# Mutating a nanobody against a DUF302 protein

The target is a DUF302 domain-containing protein from Bacillota.

Target sequence: MKEDKAMLFVKKSECSVKTCAHFLKEVLKKRKIPIFAVYDHGENAKTVGMEMPETIVIVFGNPSIGTKLMLENAAIALELPLKIAIWEEDQHTYVATNRLLPLAERYGICEVEILQQMEKLVEELVWLTAMQKRSLC

Starting nanobody, numbered sequentially rather than by an antibody scheme: QLQLVESGGGLVQAGGSLRLSCTASGSYDVIGWFRQGPGKEREFVAVIFVPFGTTYYVDSVKGRFTISRDNAKNTLYLQMNSLKSEDTAVYYCAASFFDGEPGEWYWGKGTRVTVSS

Modelled complex:
């Protein structure tokens, strides 16, 4: 896999997509971070008679923080809430999120510290999720 | 180059306590403890994520082990209470960075903990 480090934060995991997704949901629940949606793209593909490698997106966040950003520029709503994608590619599992600091320039956000804190949170969650297999071995 | 030096290992009776220390020579994003018991693979024990100080533990040590840091000394601790023979292992301090791979750690040399029955 190749991606621009300026746009994505991606880590490889030894666990399955479903194991990673379950772990991430449990961590979010324990930290009392609301989960707004879970998109199972593999199951959605099956509803239209198609198959694809397992792909799950978990949408989560704190409404009070997102509101502060949208009050600066409503268009940033396109980037919120926070999302982590977990997918299978060539028998490997990947856990990824979009980098958030580039959004400050793109949307003219003055409260850069908010984006920094959000980015550190999602990086921690991606890292912890991706290391899951090592701790279970 | 990041260097990690562990200390505090030793021989202790079951039910006893030990405190491990790890001094780091530089900065990191995540730091923690792993252990390798006789004839076993190295396993995760506990970790601290530096940005928020969030901690995570393997289930077998929850309630018995406490991970903590002293930022002024750049020193990581593992307080191990209610020790069991199953806790016998070489304990490794390990640190990593968010822009690295989750399976890639900088390792200390380890400190031996032996829990006698």
């Amino acid at each position: 896999m190749k991606e621009d480090k300026a746009m994505l934060f991606v880590k490889k995991s030894e666990c399955s997509v479903k194991t990673c997704a379950h772990f991430l949901k449990e961590v979010l629940k324990k930290r009392k971070i609301p989960i707004f949606a879970v998109y199972d793209h593999g199951e959605n593909a099956k509803t239209v008679g198609m198959e694809m490698p397992e792909t799950i997106v978990i949408v989560f966040g704190n409404p009070s923080i997102g509101t502060k950003l949208m009050l600066e520029n409503a268009a940033i709503a396109l980037e919120l809430p926070l999302k982590i994608a977990i997918w299978e590619e060539d028998q490997h599992t990947y856990v990824a999120t979009n980098r958030l600091l580039p959004l400050a320039e793109r949307y003219g956000i003055c409260e850069v510290e908010i984006l920094q804190q959000m980015e550190k949170l999602v990086e921690e969650l991606v890292w912890l999720t991706a290391m899951q297999k090592r701790s279970l071995c | 180059q990041l260097q990690l030096v562990e200390s505090g290992g030793g021989l202790v009776q079951a039910g006893g306590s030990l405190r491990l220390s790890c001094t780091a020579s530089g900065s990191y994003d995540v730091i923690g403890w792993f252990r390798q018991g006789p004839g076993k693979e190295r396993e995760f024990v506990a970790v601290i994520f530096v940005p928020f100080g969030t901690t995570y533990y393997v289930d077998s040590v929850k309630g018995r082990f406490t991970i903590s840091r002293d930022n002024a000394k750049n020193t990581l601790y593992l307080q191990m209470n209610s020790l069991k023979s199953e806790d016998t292992a070489v304990y490794y301090c390990a640190a990593s960075f968010f822009d690295g791979e989750p399976g890639e750690w900088y390792w200390g040399k380890g400190t031996r903990v032996t829990v006698s029955s």

Every structure and change in binding described here is a computed prediction, not a measurement.

## 1. F97P/G103E

Q: The binder's F97 makes a backbone hydrogen bond to target W127, while G103 has no steady contact. True or false: the F97P/G103E mutant would outperform the starting design.

A: False, it is predicted to underperform, and it finds no reliable pose. Proline may distort the hydrogen-bonding backbone, though losing the flexible glycine could also matter. The starting sequence remains the working design.

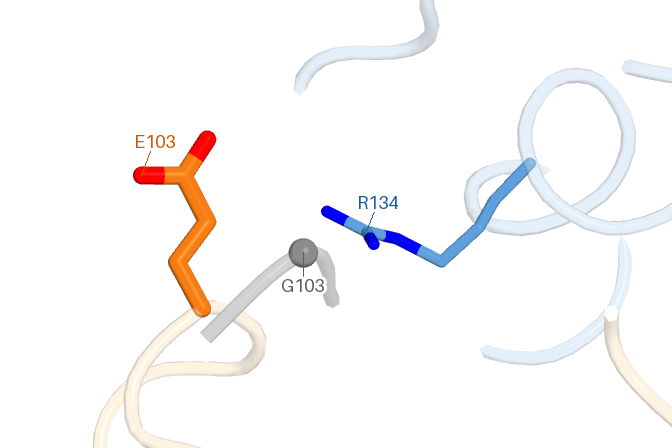
G103E near target R134, overlaid on the earlier pose, with the old side chain gray, the new one orange and target residues blue. Here and below, any dashes link polar atoms that lie close in one sampled model; a bond that most other predictions lack is treated as absent in the text.

## 2. F52G

Q: The binder's F52 rests against K120 and L121 on a target helix. What happens to binding with F52G?

A: Binding probably deteriorates, and the mutant cannot be placed with confidence. Glycine removes the whole side chain, which likely uncovers the leucine and the greasy stem of the lysine. F52 stays.

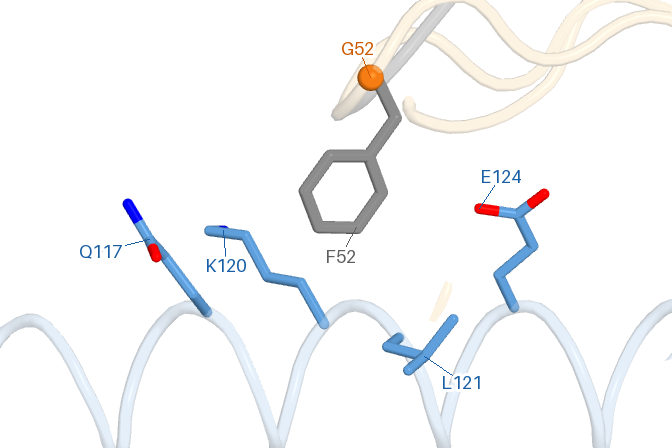
F52G overlaid on the earlier pose, with target Q117, K120, L121 and E124.

## 3. D99E

Q: The binder's D99 only grazes target K11. Does D99E affect binding?

A: It seems to: predicted binding improves. E99 makes a backbone hydrogen bond to target K11 and a salt bridge with target R99, while binder W105 picks up target M131. The extra methylene probably brings the carboxylate within reach of the arginine, outweighing repulsion from nearby target E123. D99E joins the working design.

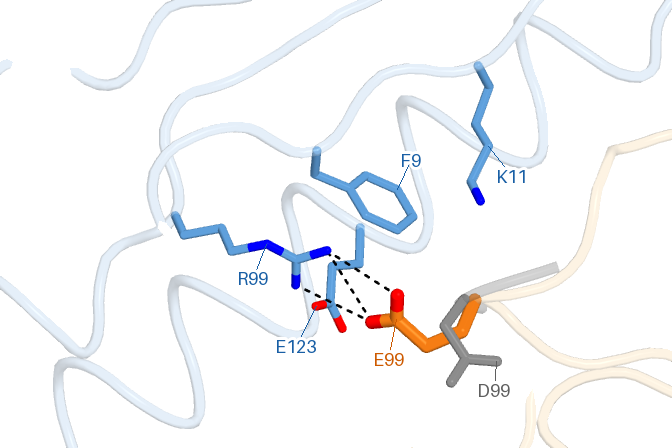
D99E with target F9, K11, R99 and E123.

## 4. F52S

Q: In the working design, F52 lies against target Q117, K120 and L121. Would F52S disrupt binding?

A: Yes, predicted binding is severely disrupted, and no convincing pose emerges. A small, polar serine presumably cannot cover this stretch of helix as a phenyl ring does. The mutation is dropped.

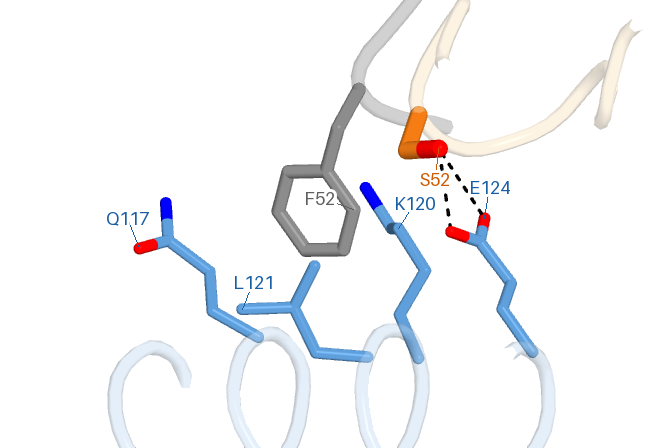
F52S with target Q117, K120, L121 and E124.

## 5. P51A/E104D

Q: The binder's P51 touches target K120, and its E104 has no lasting contact. Is the binder worse after P51A/E104D?

A: No, it is predicted to bind better. A51 still touches target K120, and D104 still has no steady partner, so the contacts don't explain the gain. Replacing proline might relax the loop beside binder F52, but neither mutation is tested alone. Both are carried forward.

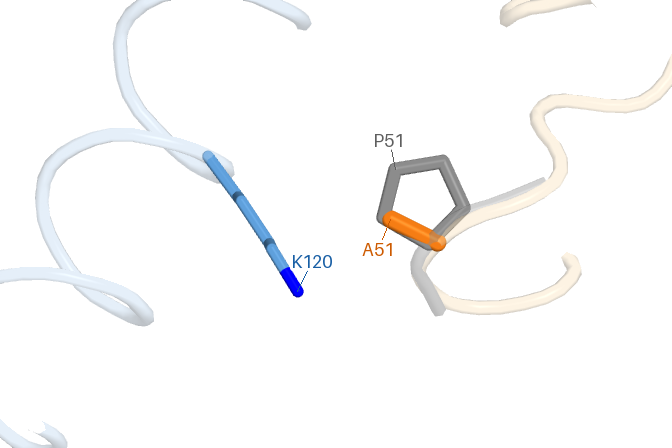
P51A beside target K120.

## 6. F52H/Y56V

Q: The binder's F52 covers target K120 and L121, and its Y56 leans on target L128. True or false: F52H/Y56V would outperform the working design.

A: False, it is expected to underperform badly. H52 and V56 keep those same neighbours, so the difference may lie in the quality of the packing: histidine is more polar than phenylalanine, and valine is much shorter than tyrosine. Neither is kept.

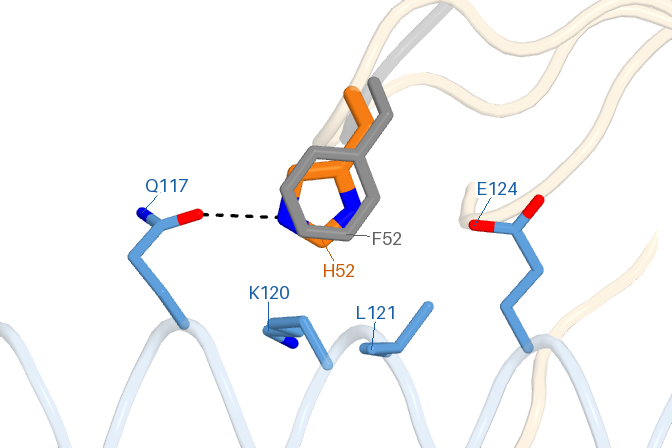
F52H with target Q117, K120, L121 and E124.

## 7. E99D

Q: The binder's E99 pairs with target R99 and bonds through its backbone to target K11, close to the like charge of target E123. What happens when the binder carries E99D?

A: Binding probably deteriorates. D99 holds no steady contact, and binder F44 loses target M131. This reversal of mutant 3 leaves the charge unchanged, which supports the idea that reach is what matters. E99 stays.

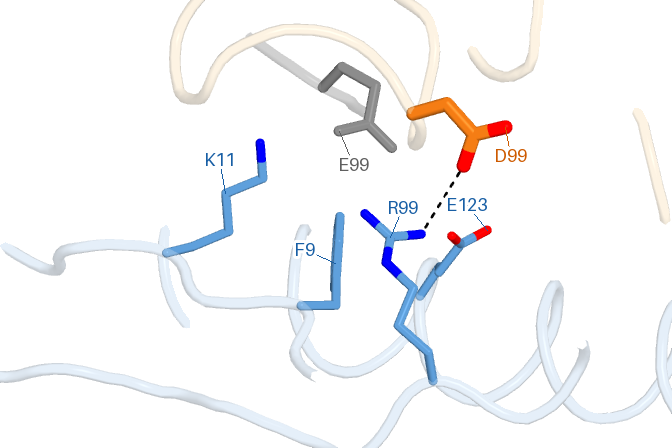
E99D with target F9, K11, R99 and E123.

## 8. S96Y/E99Y

Q: The binder's S96 sits against target W127, while its E99 engages target K11 and R99. Does S96Y/E99Y affect binding?

A: It seems to: predicted binding weakens sharply, with no trustworthy pose. Tyrosine at 99 cannot form the salt bridge, and tyrosine at 96 may crowd the target's tryptophan. Either could be responsible, and both are discarded.

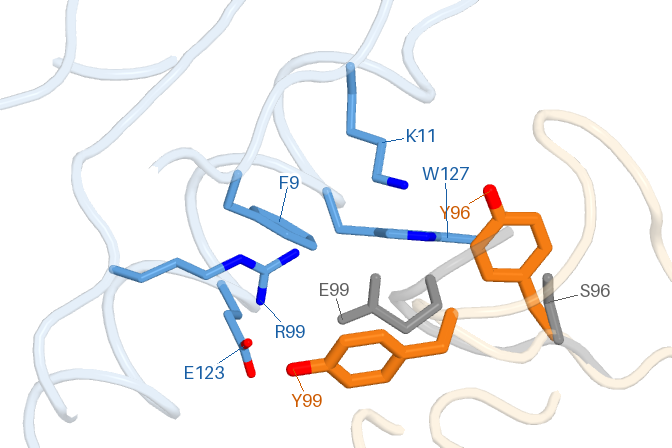
S96Y/E99Y overlaid on the earlier pose, with target F9, K11, R99, E123 and W127.

## 9. F97N/F98P

Q: The binder's F97 and F98 make backbone hydrogen bonds to target W127 and K11, respectively. F98 also nestles among target F9, E123, E124 and W127. Would F97N/F98P disrupt binding?

A: Yes, modelled binding falls steeply, and the binder's placement becomes uncertain. Proline removes both an aromatic ring and a backbone NH, plausibly unsettling the loop, although F97N may contribute. The working design stands.

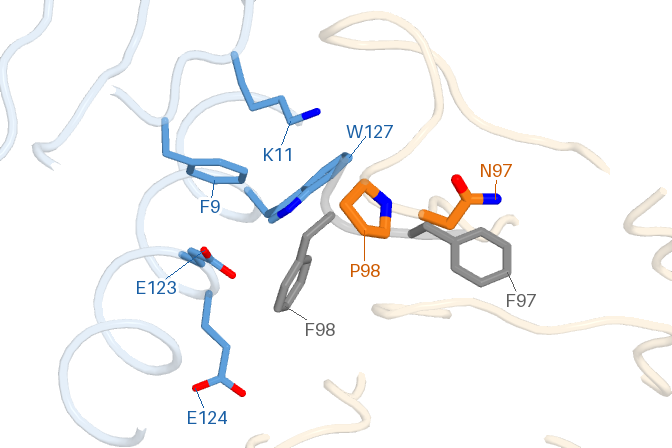
F97N/F98P with target F9, K11, E123, E124 and W127.

## 10. F49K

Q: The binder's F49 presses on E124, W127 and L128 along the target helix. Is the binder worse after F49K?

A: Yes, it is predicted to bind far worse, with no dependable pose. Lysine might look like a partner for target E124, but the tryptophan and leucine make this patch largely hydrophobic. A flat, nonpolar ring probably suits it better than a charged chain. F49 is retained.

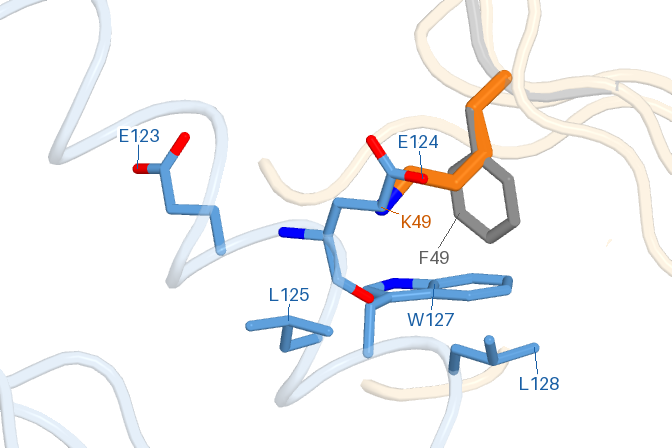
F49K overlaid on the earlier pose, with target E123, E124, L125, W127 and L128.

## 11. F52Y/F98Y

Q: The binder's F52 contacts target K120 and L121, and its F98 contacts target F9, K11, E123, E124 and W127. True or false: F52Y/F98Y would outperform the working design.

A: False, it is predicted to underperform. Both tyrosines keep those contacts, and Y52 also touches target Q117 and hydrogen-bonds to its backbone. The contacts therefore don't explain the loss. Perhaps stripping water from one of the new hydroxyls costs more than it returns. Both phenylalanines stay.

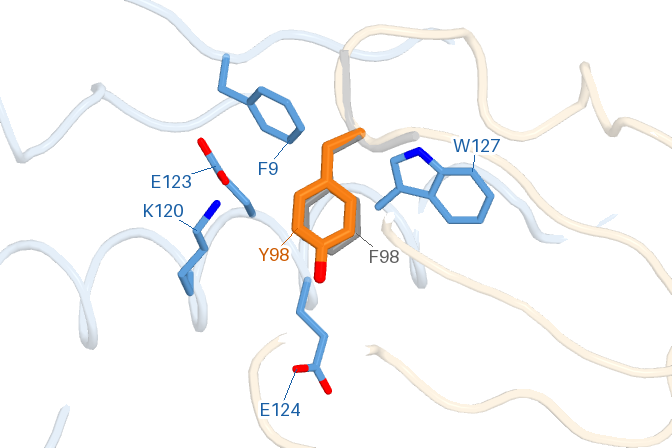
F98Y with target F9, K120, E123, E124 and W127.

## 12. F49H/F98L

Q: The binder's F49 and F98 both touch target E124 and W127, among other neighbours. What happens to binding with F49H/F98L?

A: Binding probably deteriorates a great deal, and no clear pose is found. Histidine adds polarity and leucine gives up a broad aromatic face, so either may weaken the packing around the tryptophan. The pair is set aside.

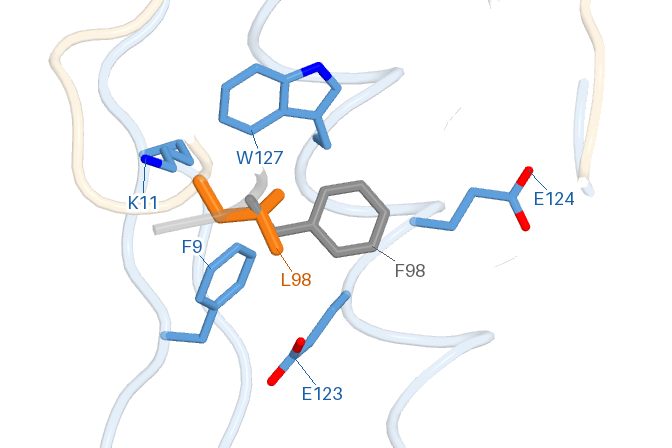
F98L with target F9, K11, E123, E124 and W127.

## 13. T54S/S96G

Q: The binder's T54 touches target R31 and hydrogen-bonds to target E124, while its S96 meets target W127. Does T54S/S96G affect binding?

A: It seems to: predicted binding improves. S54 keeps the hydrogen bond without the arginine contact, and G96 only brushes the tryptophan. Binder Y56 regains the hydrogen bonds to target R31 and E124 that it had at the start, and binder G100 adds a backbone bond to target W127.

Smaller residues may let their neighbours settle closer, though the credit cannot be split between them. Both mutations enter the working design.

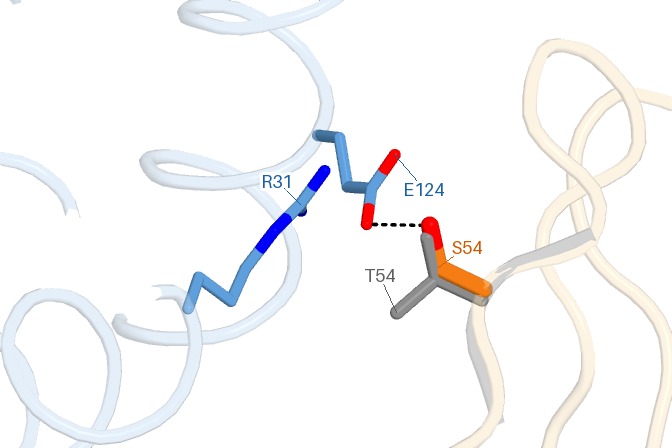
T54S with target R31 and E124.

## 14. F52G/G96A

Q: The binder's F52 spans target Q117, K120 and L121, and its G96 hardly reaches target W127. Would F52G/G96A disrupt binding?

A: Yes, binding is expected to suffer. G52 makes a backbone hydrogen bond to target E124, and A96 contacts the tryptophan. Binder Y56 trades target V27 for F23 and loses its bonds to target R31 and E124. Given mutant 2, the missing ring is a likely cause, though alanine may play a part. Neither mutation is adopted.

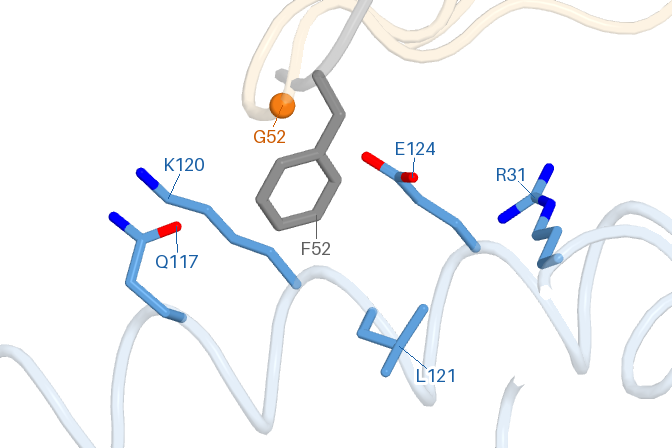
F52G with target R31, Q117, K120, L121 and E124.

## 15. F98L/P102L

Q: The binder's F98 sits among target F9, E123, E124 and W127, and its P102 among target K11, W127, A130 and M131. Is the binder worse after F98L/P102L?

A: Yes, it is predicted to bind far worse. L98 keeps its backbone bond to target K11 but loses both glutamates, while L102 retains proline's neighbours. Binder Y56 shifts and loses its hydrogen bonds, as in mutant 14. Less coverage at 98 or a floppier loop without proline could be to blame. Both mutations are dropped.

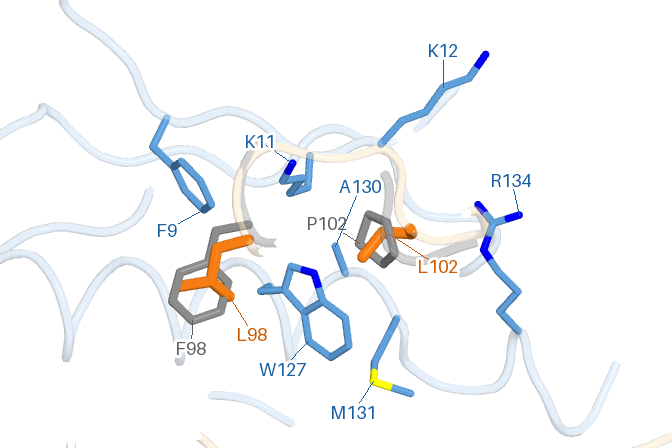
F98L/P102L with target F9, K11, K12, W127, A130, M131 and R134.

## 16. F49N/W105M

Q: The binder's F49 lies on target E124, W127 and L128, and its W105 on target W127 and M131. True or false: F49N/W105M would outperform the working design.

A: False, it is predicted to fall far short, without a credible pose. Both mutations take an aromatic ring away from target W127, probably leaving that hydrophobic surface poorly covered. The working design is unchanged.

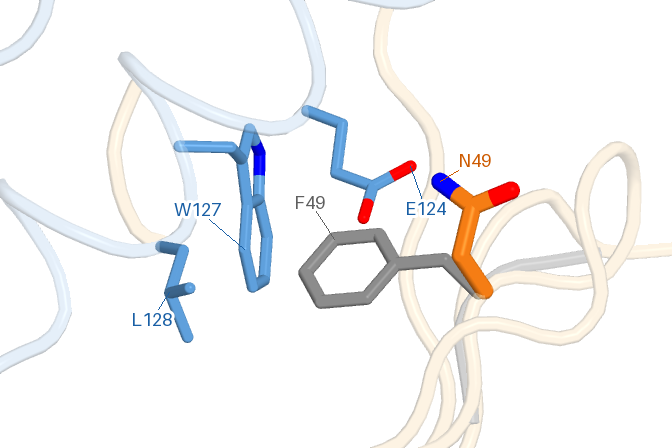
F49N overlaid on the earlier pose, with target E124, W127 and L128.

## 17. F49H/W105E

Q: The binder's F49 and W105 share target W127, with F49 also on target E124 and L128, and W105 on target M131. What happens with F49H/W105E?

A: Binding probably deteriorates sharply, and the pose shifts. H49 touches target K120 and E124 and hydrogen-bonds to target E123. E105 touches target M131 and forms a salt bridge with target K11.

Elsewhere, binder F34 meets target W127 and M131, and binder R42 nears the like charge of target K133. Binder F44, A51 and F52 lose target M131, K120 and L121, respectively. The new polar bonds apparently cannot repay the lost packing, and neither mutation is kept.

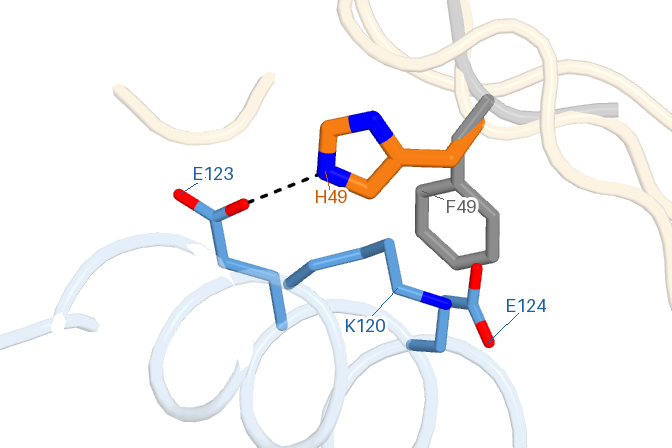
F49H with target K120, E123 and E124, with the old binder overlaid on the new pose.

## What this target wants

The best design overall carries P51A/T54S/S96G/D99E/E104D. It is predicted to bind far better than the start, with moderate confidence in the modelled interface.

Final sequence: QLQLVESGGGLVQAGGSLRLSCTASGSYDVIGWFRQGPGKEREFVAVIFVAFGSTYYVDSVKGRFTISRDNAKNTLYLQMNSLKSEDTAVYYCAAGFFEGEPGDWYWGKGTRVTVSS

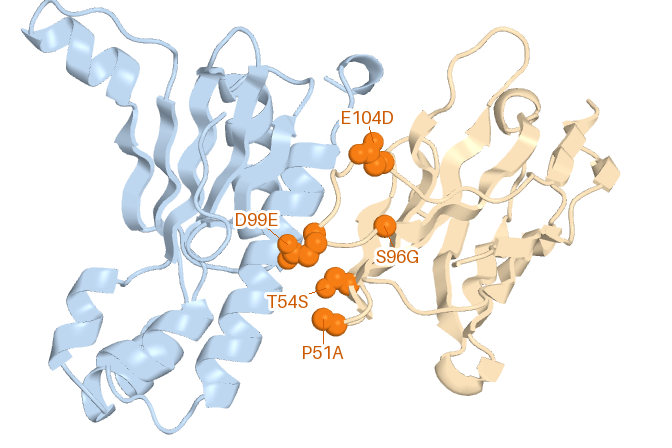
The final complex, with the target pale blue, the binder pale orange and side chains that differ from the start as orange spheres.

The predictions favor hydrophobic, largely aromatic cover around target W127, supplied by binder V30, F49, F98, P102 and W105. They also favor phenylalanine at binder position 52, over target K120 and L121. Single mutations support the roles of F49 and F52, whereas the evidence for F98, P102 and W105 comes from pairs, and V30 is untested.

Around that core, the predictions favor glutamate at binder position 99, long enough to reach target R99. Binder S54 hydrogen-bonds to target E124, binder Y56 to target R31 and E124, and the backbone of binder residues 97 to 100 to target K11 and W127. Small residues at binder positions 54 and 96 are favored as a pair, as is A51 with D104.

The changes to avoid, by these predictions, are shrinking the interface rings or making them more polar, and probably also putting proline at 97 or 98 or bulk at 96. An extra hydrogen bond or salt bridge does not guarantee better predicted binding, especially when it comes at the cost of aromatic packing.